# Mutating a nanobody against 3-aminobutyryl-CoA ammonia lyase

The target is 3-aminobutyryl-CoA ammonia lyase from Clostridium.

Target sequence: MAFVKPEKNYETMIRVRLSSGDAHYAGELVNGSHAIELMGDAATELMIMHDGNEGQCIGYDTIQFTAPMYAGDFLEVAARIIGIEGNKRKVQCRAFKIATNARIKEQDSAVDVLETPVMTSEAIATYVVPEK

Starting nanobody, numbered sequentially along the chain: QVQLVESGGGLVQAGGSLRLSCTASGRTSSISLMAWFRQAPGKERDRVSAIRTSWPYTWYHDSVKGRFTISRDNAKNTVYLQMNSLKPEDTAVYYCAARDFFDYDGNGDYSYWGQGTQVTVSS

Predicted structure:
Amino acid sequence: MAFVKPEKNYETMIRVRLSSGDAHYAGELVNGSHAIELMGDAATELMIMHDGNEGQCIGYDTIQFTAPMYAGDFLEVAARIIGIEGNKRKVQCRAFKIATNARIKEQDSAVDVLETPVMTSEAIATYVVPEK
Amino acid sequence: QVQLVESGGGLVQAGGSLRLSCTASGRTSSISLMAWFRQAPGKERDRVSAIRTSWPYTWYHDSVKGRFTISRDNAKNTVYLQMNSLKPEDTAVYYCAARDFFDYDGNGDYSYWGQGTQVTVSS
Repeated sequence: MAFVKPEKNYETMIRVRLSSGDAHYAGELVNGSHAIELMGDAATELMIMHDGNEGQCIGYDTIQFTAPMYAGDFLEVAARIIGIEGNKRKVQCRAFKIATNARIKEQDSAVDVLETPVMTSEAIATYVVPEK
Repeated sequence: QVQLVESGGGLVQAGGSLRLSCTASGRTSSISLMAWFRQAPGKERDRVSAIRTSWPYTWYHDSVKGRFTISRDNAKNTVYLQMNSLKPEDTAVYYCAARDFFDYDGNGDYSYWGQGTQVTVSS
């Protein structure tokens, strides 16, 4: 009927680096759909930890892209269960850029570690697990 | 849902040292960033130093670089501020603050604050 807040906090975080192969747009930009894939990875890890089952995403209530991502960026992607209803889990996901190329001439490998991580994307998704 | 408790403030002579501690309790697994702020009488609250919880990255205000060191003990959920070579200008109430992955409001704001600890540096 309605989602209820879990009594315990079930949260996880994965750290990933975006590759040149993830960049599909000018300027080494990475498609927002890749952020959805990464948020799905974090959510799946969370489902395994909670239910012993990967579950299946059946939809998203919201998806928002709030900052660009580039090849070479490091992201921290977090997920938590915010609701439970029968075999359904409502999962909140957020991705944060924590380091990016410094864009310094003749220092191609220089990296800016961001003072304050920048949120690039967020989503709320519904996952289902097998009944019983 | 996170509580922050500061300790270690007090009175010290100029040139002296103090070590502040901030212990986090409650739902701490989603904390992404912790910081020390200070507010002197009649002045705005300023960020003094910050530390990420997962990646070894620290930040310092220019006025304290080389004198203050922030560190973290992950096992104790505690952040420290070692303050050396203290000056009368460092006199302030020092606040611990924390930012959370899920309570983020988009402008770098901190969701959780301690009640503060007084640091007084005398001539």

Every structure and outcome here comes from prediction, not from measurement.

## Step 1: isoleucine in place of Phe101, threonine in place of Phe102

Q: What happens when both CDR3 phenylalanines become smaller residues?

A: Predicted binding is weaker. In the parent, Phe101 rests on the target's Met13, Glu76, Ala78 and Phe96, while Phe102 covers its Glu11, Ala78 to Arg80, and Gln92. The variant has no reliable pose. Broad rings may be needed to cover these strands, though neither mutation is isolated.

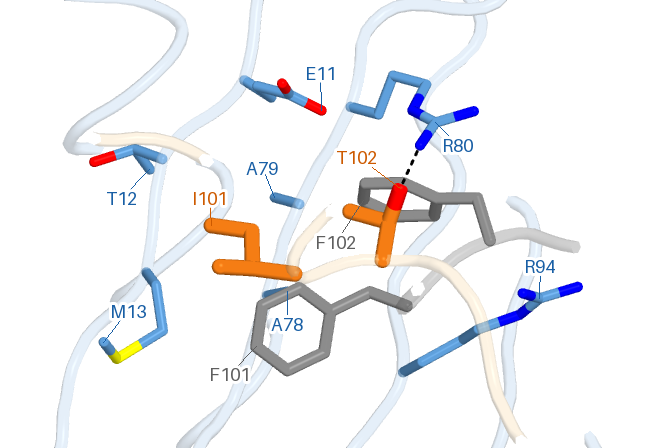
Isoleucine in place of Phe101 and threonine in place of Phe102 near the target's Met13, Ala78 and Arg80, with old side chains gray, new ones orange and target residues blue. Here and below, any dashes link polar atoms that lie close in one sampled model; the text follows the consensus of the predictions, so the two can differ.

## Step 2: arginine in place of Phe102, leucine in place of Asp103

Q: How does a more positive CDR3 fare?

A: It gives a poorer predicted binder, again without a dependable pose. Asp103 only grazes the target's Arg94 in the parent. Removing that acid and adding an arginine near the target's Arg80 and Arg94 could bring repulsion, on top of losing the ring.

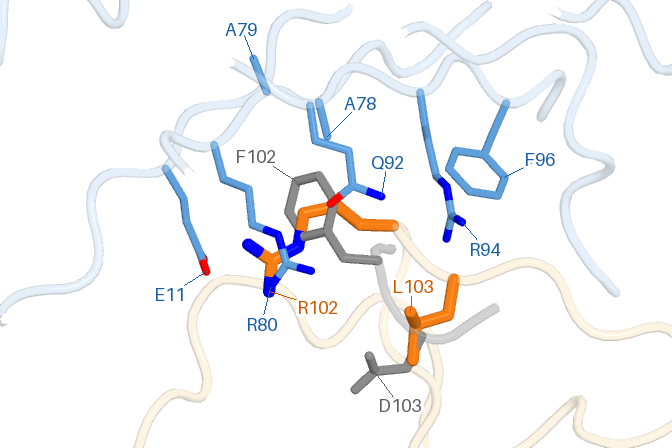
Arginine in place of Phe102 and leucine in place of Asp103, laid onto the parent's pose near the target's Arg80 and Arg94.

## Step 3: glycine in place of Pro56, phenylalanine in place of Tyr57

Q: What follows when CDR2 loses a proline and a hydroxyl?

A: Predicted affinity rises sharply, and this becomes the parent. Position 56 makes no lasting contact either way. Phe57 keeps the target's Val113 but leaves its Leu114 and Glu115. The binder's Arg52 gains a salt bridge to the target's Glu76, and Trp59 settles on Val113, while some hydrogen bonds are lost. Flexible glycine may let the loop reseat, but the credit belongs to the pair.

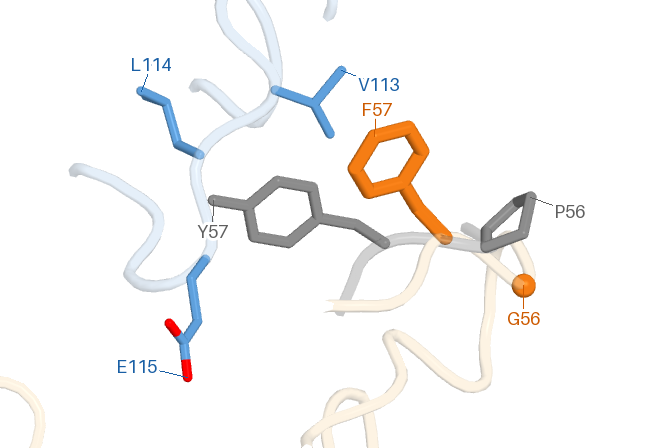
Glycine in place of Pro56 and phenylalanine in place of Tyr57, with the target's Val113, Leu114 and Glu115.

## Step 4: lysine in place of Arg27, asparagine in place of Ser30

Q: What do two conservative mutations do in CDR1?

A: The predicted effect is negative. Lys27 still touches the target's Asn9 but lacks arginine's hydrogen bond to it. Asn30 merely leans on the target's Glu11, where serine formed hydrogen bonds. Those losses may outweigh moving a positive charge away from the target's Arg80.

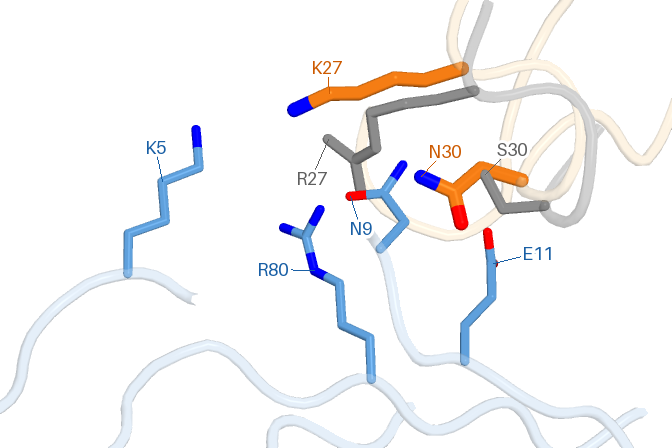
Lysine in place of Arg27 and asparagine in place of Ser30, with the target's Lys5, Asn9, Glu11 and Arg80.

## Step 5: arginine in place of Ser54, tyrosine in place of Trp55

Q: How does CDR2 respond to a new charge and a different ring?

A: Predicted binding is much weaker. The parent's Ser54 hydrogen-bonds to the target's Arg15 and Glu76, and Trp55 spans its Arg15, Ile98, Ala99 and Val113. The variant cannot be placed with confidence. Arginine might crowd or repel Arg15, and tyrosine offers less surface.

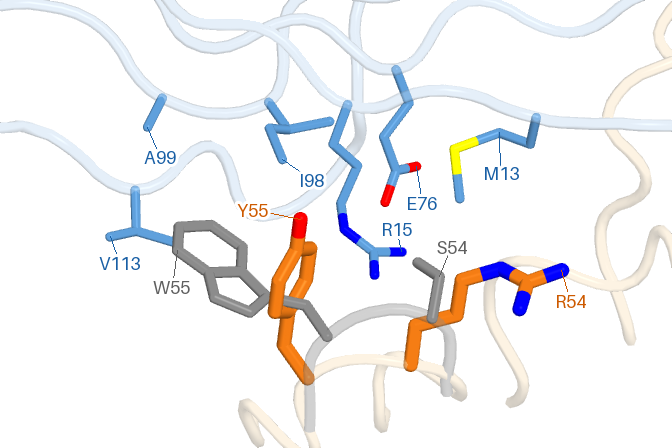
Arginine in place of Ser54 and tyrosine in place of Trp55, with the target's Arg15, Glu76, Ile98 and Val113.

## Step 6: isoleucine in place of Leu33

Q: What does moving a side-chain branch do in CDR1?

A: The variant is expected to be a stronger binder and is carried forward. Leucine hardly reaches the target's Glu115, whereas isoleucine rests against it. Branching nearer the backbone may fit better, although the binder's Arg52 loses contacts, so the explanation is incomplete.

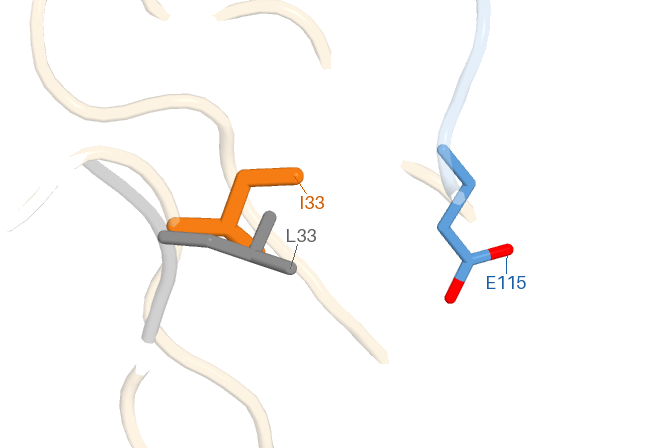
Isoleucine in place of Leu33, beside the target's Glu115.

## Step 7: asparagine in place of Arg99

Q: What comes of a short, neutral side chain at the base of CDR3?

A: Predicted affinity falls. Arg99 hydrogen-bonds to the backbone of the target's Glu115 and lies against its Pro117. Asparagine holds neither, probably because it is too short. New hydrogen bonds from the binder's Tyr104 apparently do not compensate.

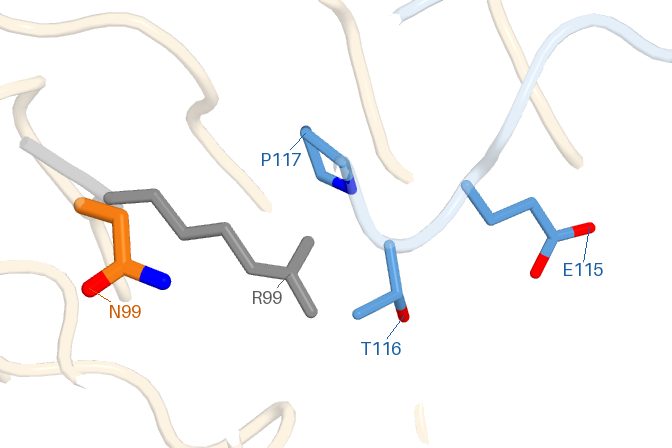
Asparagine in place of Arg99, with the target's Glu115, Thr116 and Pro117.

## Step 8: aspartate in place of Ser54, tyrosine in place of Phe57

Q: How does CDR2 fare with an acid added and its tyrosine restored?

A: This is a better predicted binder, and it becomes the parent. Ser54 hydrogen-bonded to the target's Glu76. Asp54 instead forms a salt bridge with the target's Arg15, despite lying near the negative Glu76. Either ring at 57 touches the target's Val113. The salt bridge is a plausible cause, but the mutations arrive together, and the binder's Phe101 also gains contacts as CDR1 loses some.

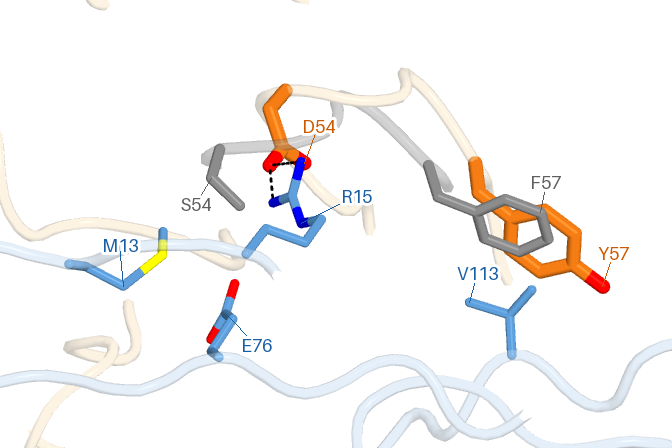
Aspartate in place of Ser54 and tyrosine in place of Phe57, with the target's Arg15, Glu76 and Val113.

## Step 9: leucine in place of Phe102

Q: What happens if position 102 stays hydrophobic but loses its ring?

A: The variant is expected to be a weaker binder. Leucine keeps the target's Ala78 to Arg80 and picks up Glu11, but no longer covers Gln92 to Arg94, though the backbone hydrogen bond to Arg94 survives. The binder's Asp103 also loses its salt bridges to Arg80 and Arg94. The ring seems both to fill the site and to position its neighbor.

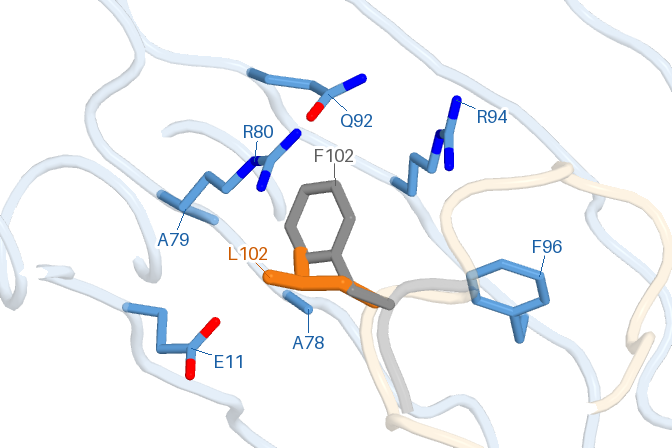
Leucine in place of Phe102, with the target's Ala78, Arg80, Gln92 and Arg94.

## Step 10: asparagine in place of Arg27, valine in place of Arg52

Q: What is the effect of making both arginines neutral?

A: Predicted affinity falls steeply. Arg27 formed a salt bridge with the target's Glu11, which asparagine only brushes. Arg52 paired with the target's Glu76 and lay on Ile98, whereas valine touches Val113. The binder shifts, breaking the salt bridges of its Arg47 and Asp54 too. The arginines probably help hold the pose, though their shares cannot be separated.

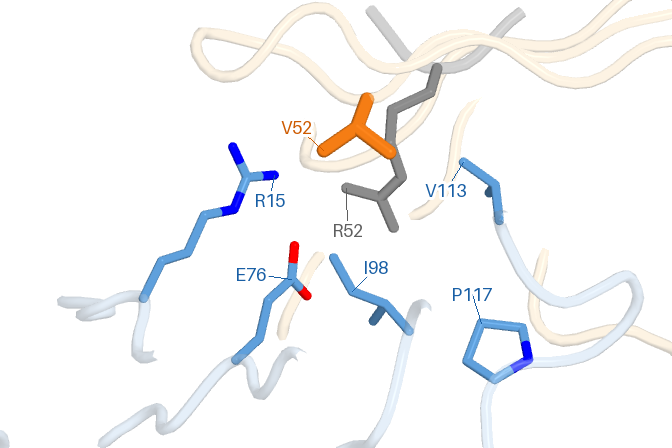
Valine in place of Arg52, with the target's Arg15, Glu76, Ile98 and Val113.

## Step 11: threonine in place of Ser32, arginine in place of Tyr57

Q: What do an extra methyl in CDR1 and a positive charge in CDR2 do?

A: Predicted binding is about the same, and the parent stays. Ser32 has no lasting contact, and threonine just skims the target's Glu76. Arg57 lies on the target's Val113 as tyrosine did, suggesting that a long side chain can stand in for the ring.

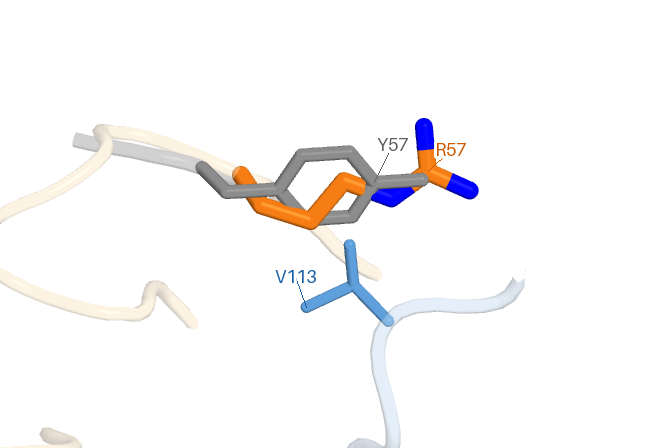
Arginine in place of Tyr57, beside the target's Val113.

## Step 12: serine in place of Asp54, phenylalanine in place of Trp55

Q: How does serine's return combine with a smaller ring?

A: The result is a poorer predicted binder. Serine trades the salt bridge with the target's Arg15 for hydrogen bonds to Arg15 and Glu76. Phe55 retains only Arg15, giving up the target's Ile98, Ala99 and Val113. Either the lost charge pairing or the lost hydrophobic cover could be responsible.

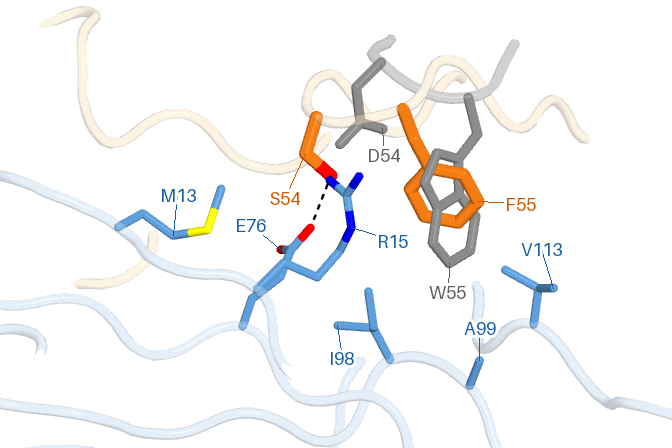
Serine in place of Asp54 and phenylalanine in place of Trp55, with the target's Arg15, Glu76, Ile98, Ala99 and Val113.

## Step 13: tyrosine in place of Phe101

Q: What does a hydroxyl on this ring change?

A: The predicted effect is roughly neutral, so Phe101 stays. Tyrosine keeps the target's Thr12, Met13 and Ala78, loses Glu11 and adds no hydrogen bond. The ring common to both residues probably does the work.

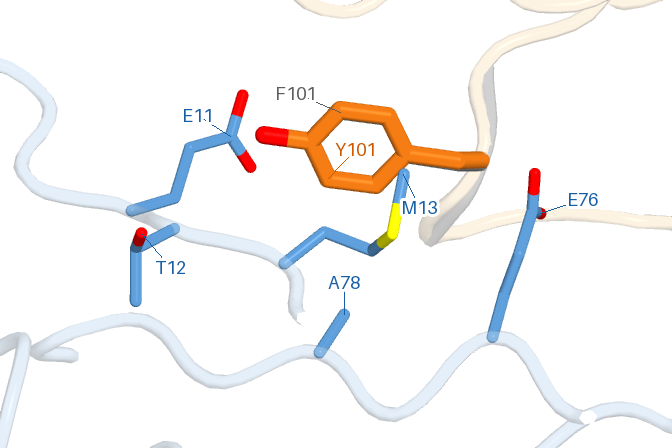
Tyrosine in place of Phe101, with the target's Glu11, Thr12, Met13 and Ala78.

## Step 14: phenylalanine in place of Trp59

Q: How do these two aromatic residues compare in CDR2?

A: Predicted binding is weaker with phenylalanine. Both lie along the target's Val113 to Glu115, but only tryptophan has a ring NH to hydrogen-bond with the Val113 backbone. That missing bond is the likely cost.

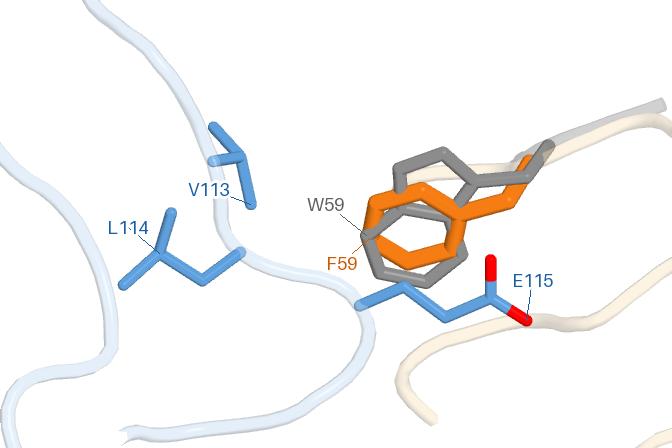
Phenylalanine in place of Trp59, with the target's Val113, Leu114 and Glu115.

## Step 15: lysine in place of Arg99, leucine in place of Phe102

Q: What happens when lysine accompanies the leucine from step 9?

A: The predicted effect is negative. Lys99 keeps the hydrogen bond to the target's Glu115 backbone but loses the one to Thr116. Leucine again uncovers the target's Gln92 to Arg94. Since leucine alone already lowers predicted affinity, lysine's own effect is unclear.

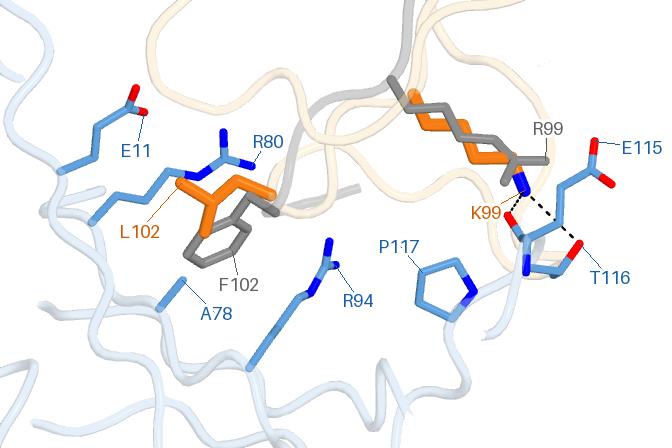
Lysine in place of Arg99 and leucine in place of Phe102, with the target's Arg80, Arg94, Glu115 and Thr116.

## The resulting design

The best design comes from step 8, with isoleucine in place of Leu33, aspartate in place of Ser54 and glycine in place of Pro56. It is expected to be a much stronger binder than the start, and its interface is modelled with confidence.

Its sequence: QVQLVESGGGLVQAGGSLRLSCTASGRTSSISIMAWFRQAPGKERDRVSAIRTDWGYTWYHDSVKGRFTISRDNAKNTVYLQMNSLKPEDTAVYYCAARDFFDYDGNGDYSYWGQGTQVTVSS

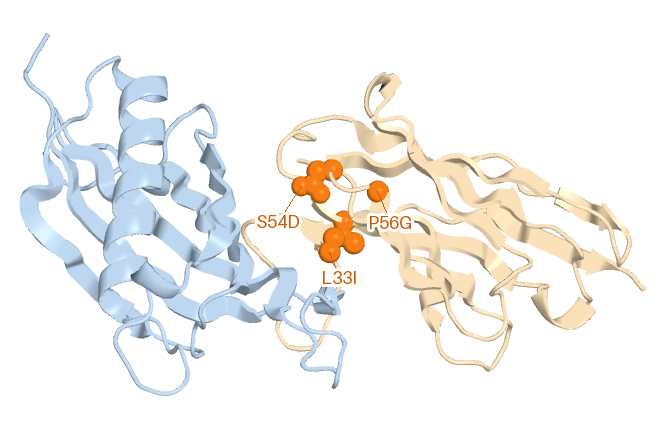
The whole final complex, with the target pale blue, the binder pale orange and side chains that differ from the start as orange spheres.

## What this target wants

The predictions favor aromatic cover of the target's strands: phenylalanine or tyrosine at binder position 101, over Met13 and Ala78, and phenylalanine at 102, reaching from Ala78 to Arg94. They favor tryptophan at 55, over the target's Ile98 and Val113, and at 59, where it also bonds to the Val113 backbone.

The favored design surrounds these rings with complementary charges. Binder Arg27 pairs with target Glu11, Arg47 with Glu115, Arg52 with Glu76, Asp54 with Arg15, and Asp103 with Arg80 and Arg94. Its Arg99 reaches the target's loop at Glu115 and Thr116. Isoleucine is preferred to leucine at 33, glycine at 56 accompanies the large predicted gain, and position 57 appears tolerant.

The predictions argue against shrinking the rings at 59 and 102 or putting a short side chain at 99. With less certainty, since these mutations come in pairs, they also discourage smaller rings at 55, removing Arg27 or Arg52, and placing arginine at 54 or 102, beside the target's own arginines.